Designing a minibinder against a STAS/SEC14 domain-containing protein

The target is a STAS/SEC14 domain-containing protein, or possibly one domain of it. The site is a largely hydrophobic surface of helices, loops and strands, bordered by charged residues. Our binder is a helical chain of 91 residues.

Target sequence: MITHKILTDEAVVVVIPNGPLTETDFVQLTADVDAWLATHQSLNGLLIYTKTFPGWEDFDGLLEHIKFVKDHHQKIGKVALVSDSKLATIAPRLAKHFIEAQIKTFGYDHYGSALAWLDS

Starting binder: QKSDEKYIALAFQYVASSDDLIAEFDEYFNEFNEEEAKRFKKLLEKSLKKILKANGIKKDSKRYKRTMKKFYKFMNSFKFKDLFRILAFIV

A model of the two together, with the target as the first chain:
């Protein structure tokens, strides 16, 4: 379950998980991101705001998450991981090898710093 | 059939949230090449087997064999770069 919104002035998508991730969550996120890209070419940033990793409700959620990343990782300039998740500690190192986006991790209490970094 | 597939998603979650597995990841995963992808797939396989055991699913059962067959089919469908990309976006 996720809530997402696009900050139009910043060209940033804010993603807020509220529970285990589902196929519908990513289908809806993809629809909104693709609508934005149809008129704007790229996103400046993606902000993922979650205290801990929520997991997936089922396998279809995992598959659609994989598809979202595969289809969009080249179209997003920056990713801010605003989380206390331990996996977030290794994400920037992984990204250097496979993702053109800059990825930076912020503690959960540092949402404002993350948004400022995405806007820079 | 979909209920069996949920254990595959849980294996990914277990690896993603395990301090011991993250430490092994930090120590042994430097180049993120195809050999390291094989090592990561083995970590996922080991985690899936633990999850099936914890859920009372015996090694000799049809459910265990079916779940493992789906897991291997799924893992063989990935290019190693896509596998590592997912980890970079998991929070």

All structures and binding effects here are model predictions, so experiments could tell a different story. Each mutant is built on the current lead, meaning the best design so far, and compared with it. Swaps are always in the binder, and target residues are identified as such.

1. As a variant of the starting design, Q13N/F29M/R85L is predicted to bind more strongly. In helix 1, N13 gives up contact with target F53 but gains a hydrogen bond to the backbone of target W56. M29 in helix 2 keeps the backbone hydrogen bond to target R93. In helix 5, L85 trades arginine's hydrogen bonds with target H73 and F98 for nonpolar contact with that phenylalanine. Any of these could be responsible, and all three go into the current lead.

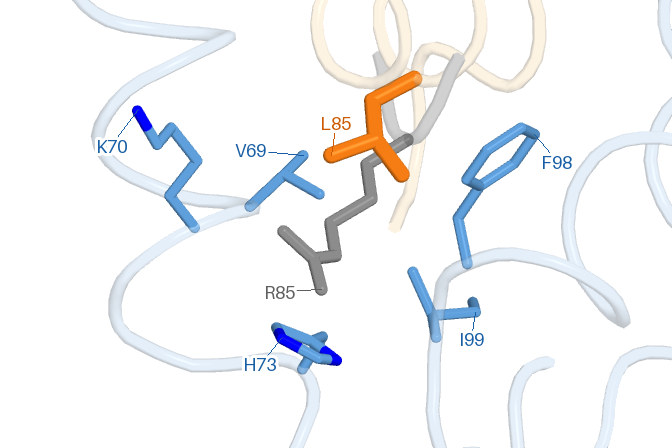
R85L near target H73, F98 and I99, with the old side chain gray, the new one orange and target residues blue. The close-ups each come from a single predicted structure, whose polar contacts are dashed; a bond that most other predictions lack is treated as absent in the text.

2. E5F/A16E/I22N is evaluated next, and the predicted call is strongly unfavorable. No reliable pose emerges, so only the old contacts can guide us. In helix 1, E5 lies against target F59 and A16 against target F53, while I22 in helix 2 meets target K86, L87 and I90. Putting a charge and an amide into nonpolar contacts is plausibly costly, though the bulk of F5 may matter too. The lead stands.

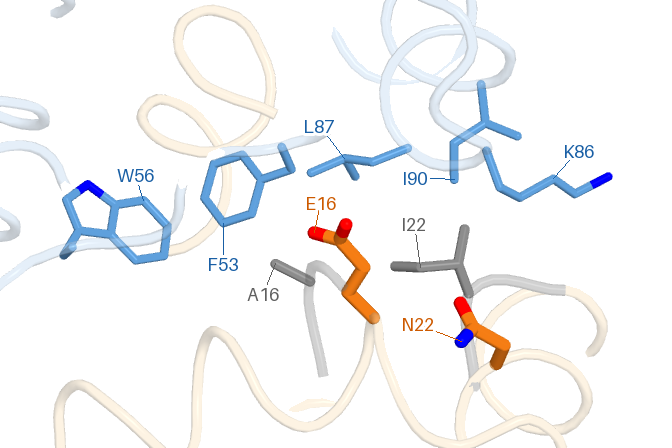
A16E and I22N laid onto the earlier design's pose, near target F53, W56, K86, L87 and I90.

3. The binder is changed by N13F and I90M. What follows in the model is a large loss of binding, with no trustworthy pose, so neither swap is kept. Phenylalanine cannot make the side-chain hydrogen bond that N13 offers the backbone of target W56. I90, in the binder's terminal loop, only grazes target I48, H65 and L81, which says little about how methionine would behave.

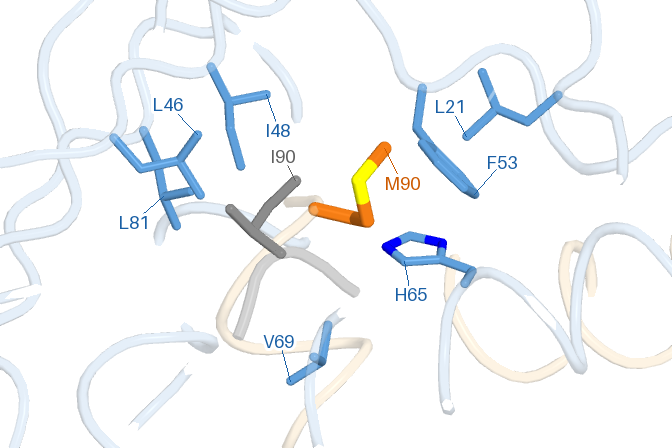
I90M near target I48, F53, H65 and L81.

4. With D26N/F74L/F89Y, predicted binding goes down. Neutral N26 in helix 2 loses the salt bridge and backbone hydrogen bond to target R93. L74 in helix 4 keeps target F59 but no longer reaches target L63. In the terminal loop, Y89 exchanges a backbone hydrogen bond to target H65 for contacts with target V69, H73, V79 and I99. The losses seem to outweigh those gains, and the lead is unchanged.

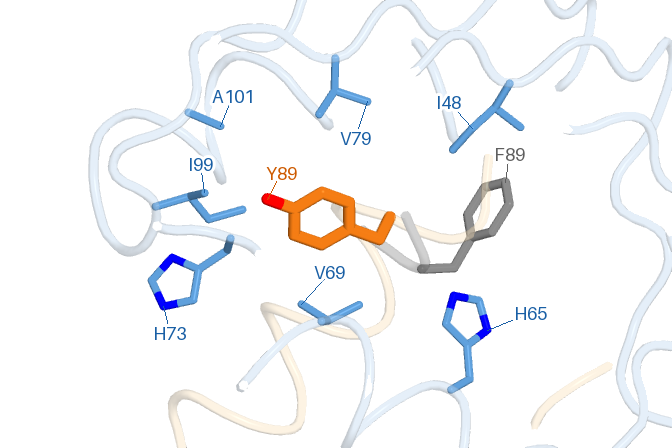
F89Y near target H65, V69, H73, V79 and I99.

5. As a variant of the current lead, F74M/A88L is expected to be a weaker binder. M74 holds on to target F59 but loses target L63. In helix 5, L88 extends alanine's contact with target A95 to target A91 and L94. More contact is evidently not enough: perhaps the ring at 74 is missed, or leucine crowds a spot suited to alanine. Both swaps are dropped.

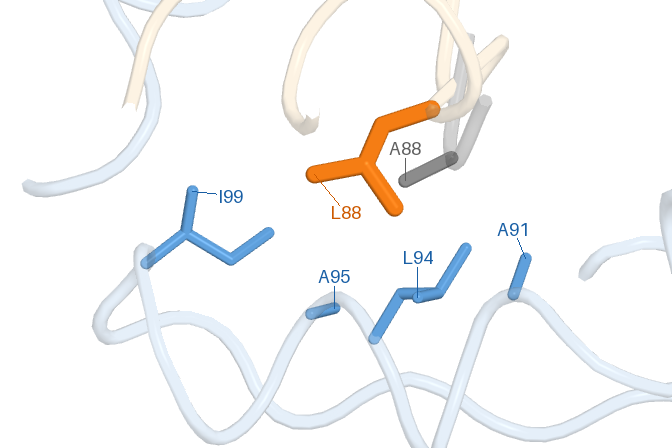
A88L near target A91, L94 and A95.

6. For S17D/D26S/K81Y/I86M, the computed verdict on binding is strongly unfavorable. D17 in helix 1 loses serine's faint touch on target F53. S26 forfeits the salt bridge to target R93, and M29's backbone hydrogen bond to that arginine also disappears. In helix 5, Y81 keeps target F98, while M86 retains target I66 and shifts from target W56 to L62. The lost acid at 26 is a suspect again, though it is not isolated. The lead stays.

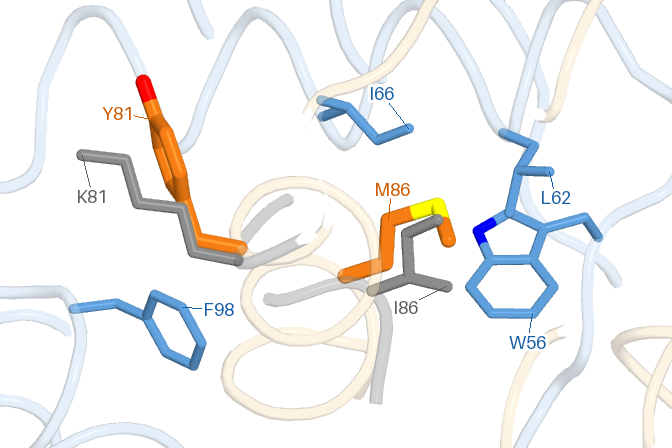
I86M and K81Y near target W56, L62, I66 and F98.

7. This mutant carries K2Q and A88K. The modelled result is severe impairment of binding, without a dependable pose. Glutamine cannot replace the salt bridge from K2 in helix 1 to target D60. Lysine at 88 brings a long, charged side chain to where alanine sits against target A95, probably an awkward fit. Neither is carried forward.

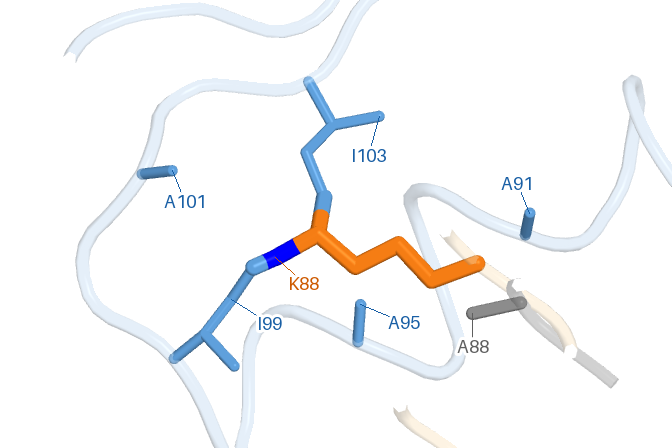
A88K near target A91, A95 and I99.

8. What happens to predicted binding with N13I/F32Y/L85F is that it falls sharply, and the pose is too uncertain to read. I13 has no amide to offer the backbone of target W56. Y32 adds a hydroxyl to a loop residue nestled against target R93, L94, H97 and F98, and F85 adds bulk beside target F98. Any of these might do the damage, so the lead remains.

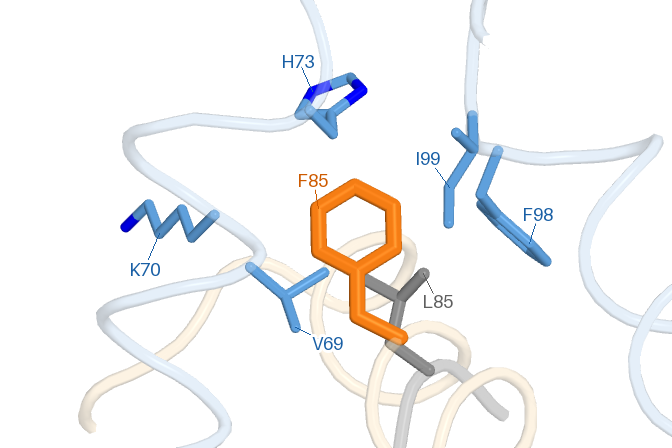
L85F near target H73, F98 and I99.

9. F25L/F32P is predicted to bind about as well as the current lead. L25 in helix 2 lets go of target I90 and L94, while P32 keeps target H97 and F98 but loses target R93 and L94. Binder N30 picks up hydrogen bonds to target R93 and H97, which may compensate. Neither ring appears indispensable, but with no gain the swaps are not adopted.

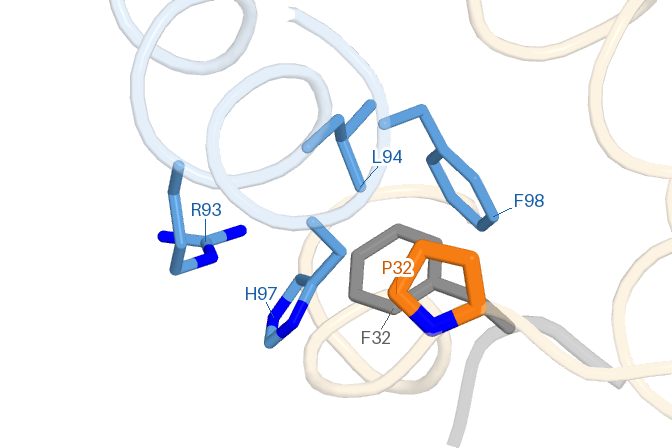
F32P near target R93, L94, H97 and F98.

10. Evaluating F74W/F78L/K81Q/F89Y gives an unfavorable prediction for binding. W74 keeps target F59 but loses target L63, so a larger ring buys no extra reach. L78, in the loop before helix 5, slips off target I66. Q81 still meets target F98, and Y89 only brushes target I48 and H65, without the backbone hydrogen bond. Thinner hydrophobic coverage is a reasonable explanation, and the lead holds.

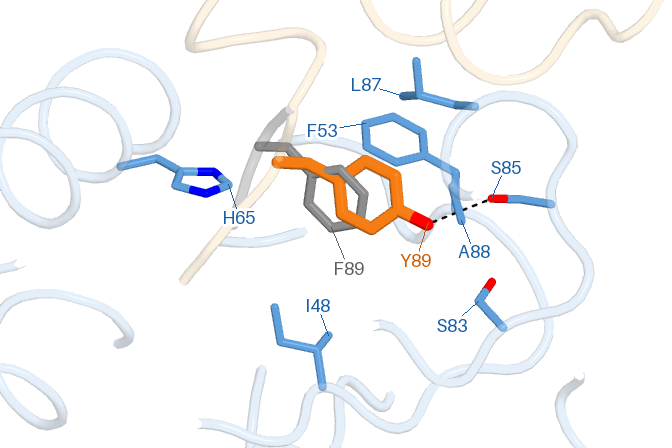
F89Y near target I48, F53 and H65.

11. The binder is changed by I86T and I90Q, and what follows is enhanced predicted binding. The smaller T86 keeps target I66 and meets target H65 in place of W56. Where I90 made only glancing contacts, Q90 settles against target F53, L87 and A88, hydrogen-bonding to target S85 and the backbone of target L87. An amide seems suited to the polar groups along this edge, though threonine may share the credit. Both join the lead, despite the loss of binder D82's salt bridge to target K70.

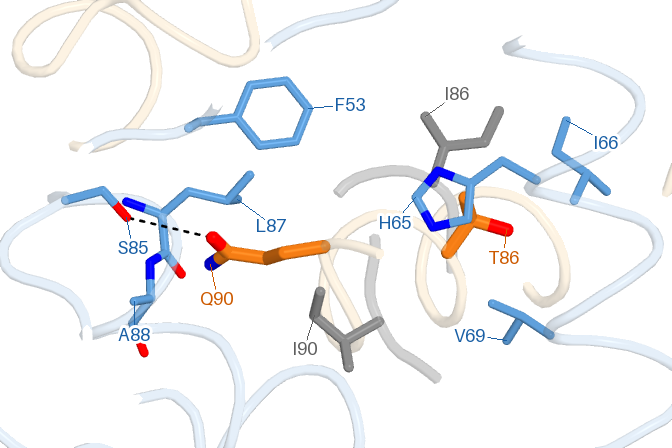
I90Q and I86T near target F53, H65, I66, S85, L87 and A88.

12. With S17R/T86I, computed binding goes down. R17 gains a hydrogen bond to the backbone of target F53 and contacts target P54 and G55, while the restored I86 adds target W56. Elsewhere, binder F25, F74 and L85 lose target L94, L62 and H73, respectively. The local gains may come at the price of a poorer overall fit, but the contacts don't reveal which swap is to blame. The lead keeps S17 and T86.

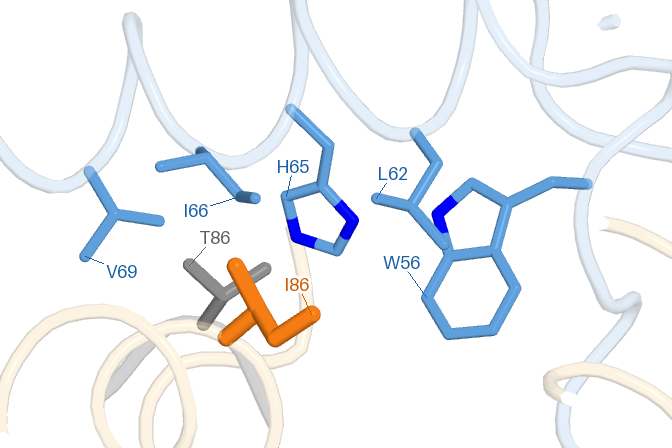
T86I near target W56, H65 and I66.

13. As a variant of the current lead, F12I/M29W/F84M/T86W is predicted to be a much weaker binder. I12 in helix 1 keeps target W56 but loses target L62. W29 trades the backbone hydrogen bond to target R93 for contact with target L94, and M84 in helix 5 nearly loses target F98. W86 leaves target I66, reaches target F53 and W56, and hydrogen-bonds to target H65. Its bulk may displace neighbors, since binder A16 loses target W56. None is retained.

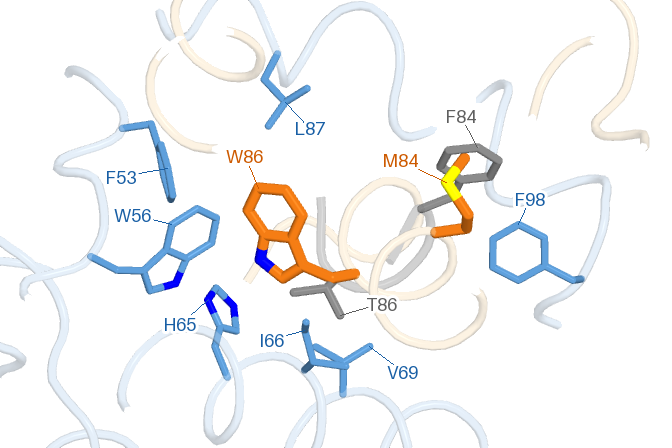
T86W and F84M near target F53, W56, H65, I66 and F98.

14. E5L/F84I is assessed, and the predicted effect on binding is favorable. L5 stays against target F59 while removing a negative charge near target D60, which should relieve repulsion. I84 keeps target F98 and adds target L94, suggesting that a branched side chain fits well between them. Q90 loses its hydrogen bond to the backbone of target L87, yet this pair becomes part of the lead.

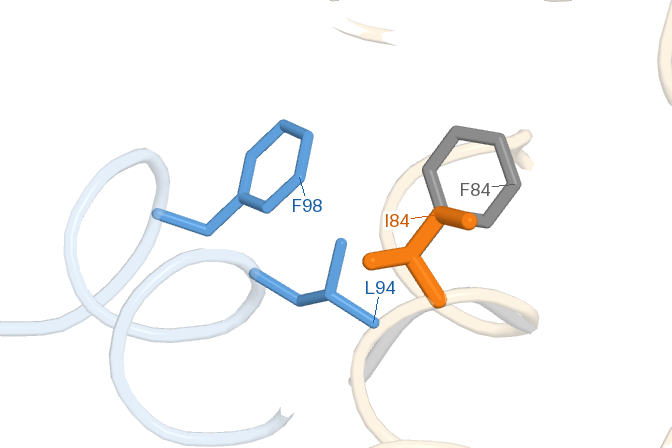
F84I near target L94 and F98.

15. The swaps here are F25L, N33E, E36Q and F89I, and the model predicts improved binding. L25 keeps target L94 but not target I90. In helix 3, where neither position had a steady contact, E33 now meets target F98 and Q36 skims it. I89 gives up a broad hydrophobic contact, keeping target V69 and gaining a backbone hydrogen bond to target H65. Binder M29, F80 and L83 gain target L94, F98 and I66, respectively, although M29 and F32 also lose contacts. The benefit may lie in overall seating, and all four swaps are kept.

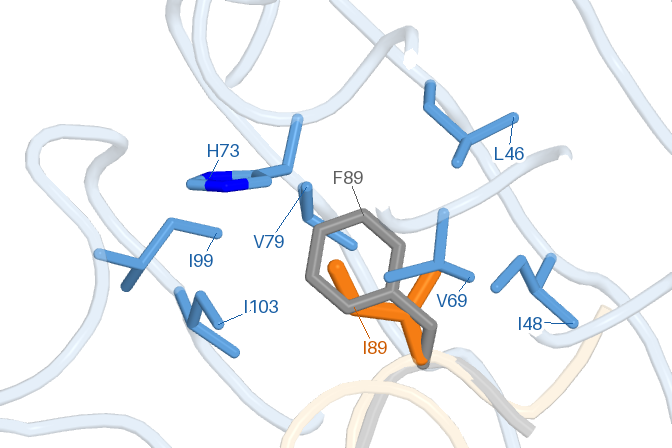
F89I near target L46, V69, H73, V79 and I99.

16. With F74Y/Q90E, expected binding drops steeply. Y74 keeps target F59 but loses target I66. E90 hydrogen-bonds to target S85 but no longer rests against target F53, L87 and A88. Both swaps add polarity near hydrophobic surface, and the cost of shielding a hydroxyl or a charge from water could explain the result. The lead is unchanged.

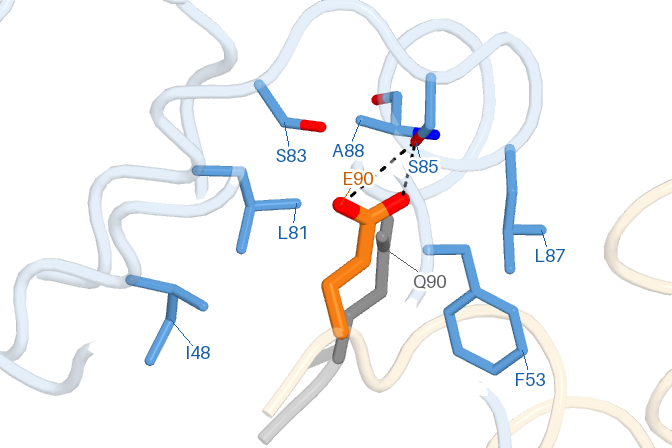
Q90E near target F53, S85, L87 and A88.

The best design overall is mutant 15, which combines the swaps of mutants 1, 11, 14 and 15. It is predicted to bind far better than the start, with a confidently modelled interface.

Final binder: QKSDLKYIALAFNYVASSDDLIAELDEYMNEFEEEQAKRFKKLLEKSLKKILKANGIKKDSKRYKRTMKKFYKFMNSFKFKDLILTLAIQV

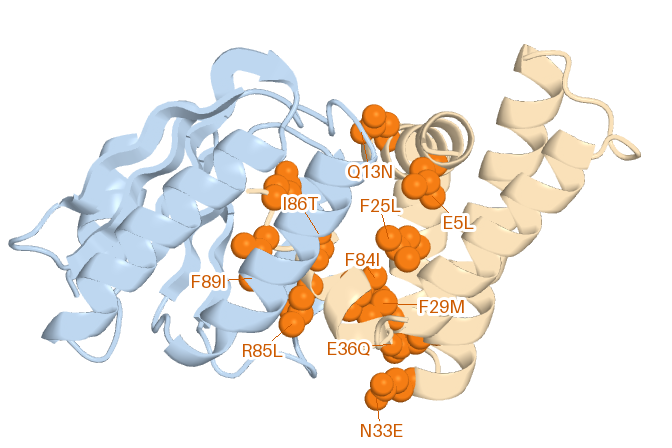
The final complex, with the target pale blue, the binder pale orange and side chains that differ from the start as orange spheres.

So what does this target want? Since swaps always came in groups, single-position preferences are inferences. The predictions favor hydrophobic cover of target F53, W56, F59, L62 and I66, supplied by binder L5, I8, F12, A16, F74 and F78. Binder I22, L25, I84 and L85 cover the stretch from target L87 to I99, with a small alanine at 88. In the terminal loop, binder I89 meets target V69, and V91 reaches target F26 and I48.

The predictions also favor a few well-placed polar groups: binder K2 opposite target D60, D26 opposite target R93, N13 at the backbone of target W56, a compact threonine at 86 and a neutral amide at 90. They lean against replacing binder F74, enlarging A88, making position 13 hydrophobic, removing the acid at 26, or using tyrosine at 89 or glutamate at 90. Extra contacts from a larger side chain do not by themselves make a better predicted binder.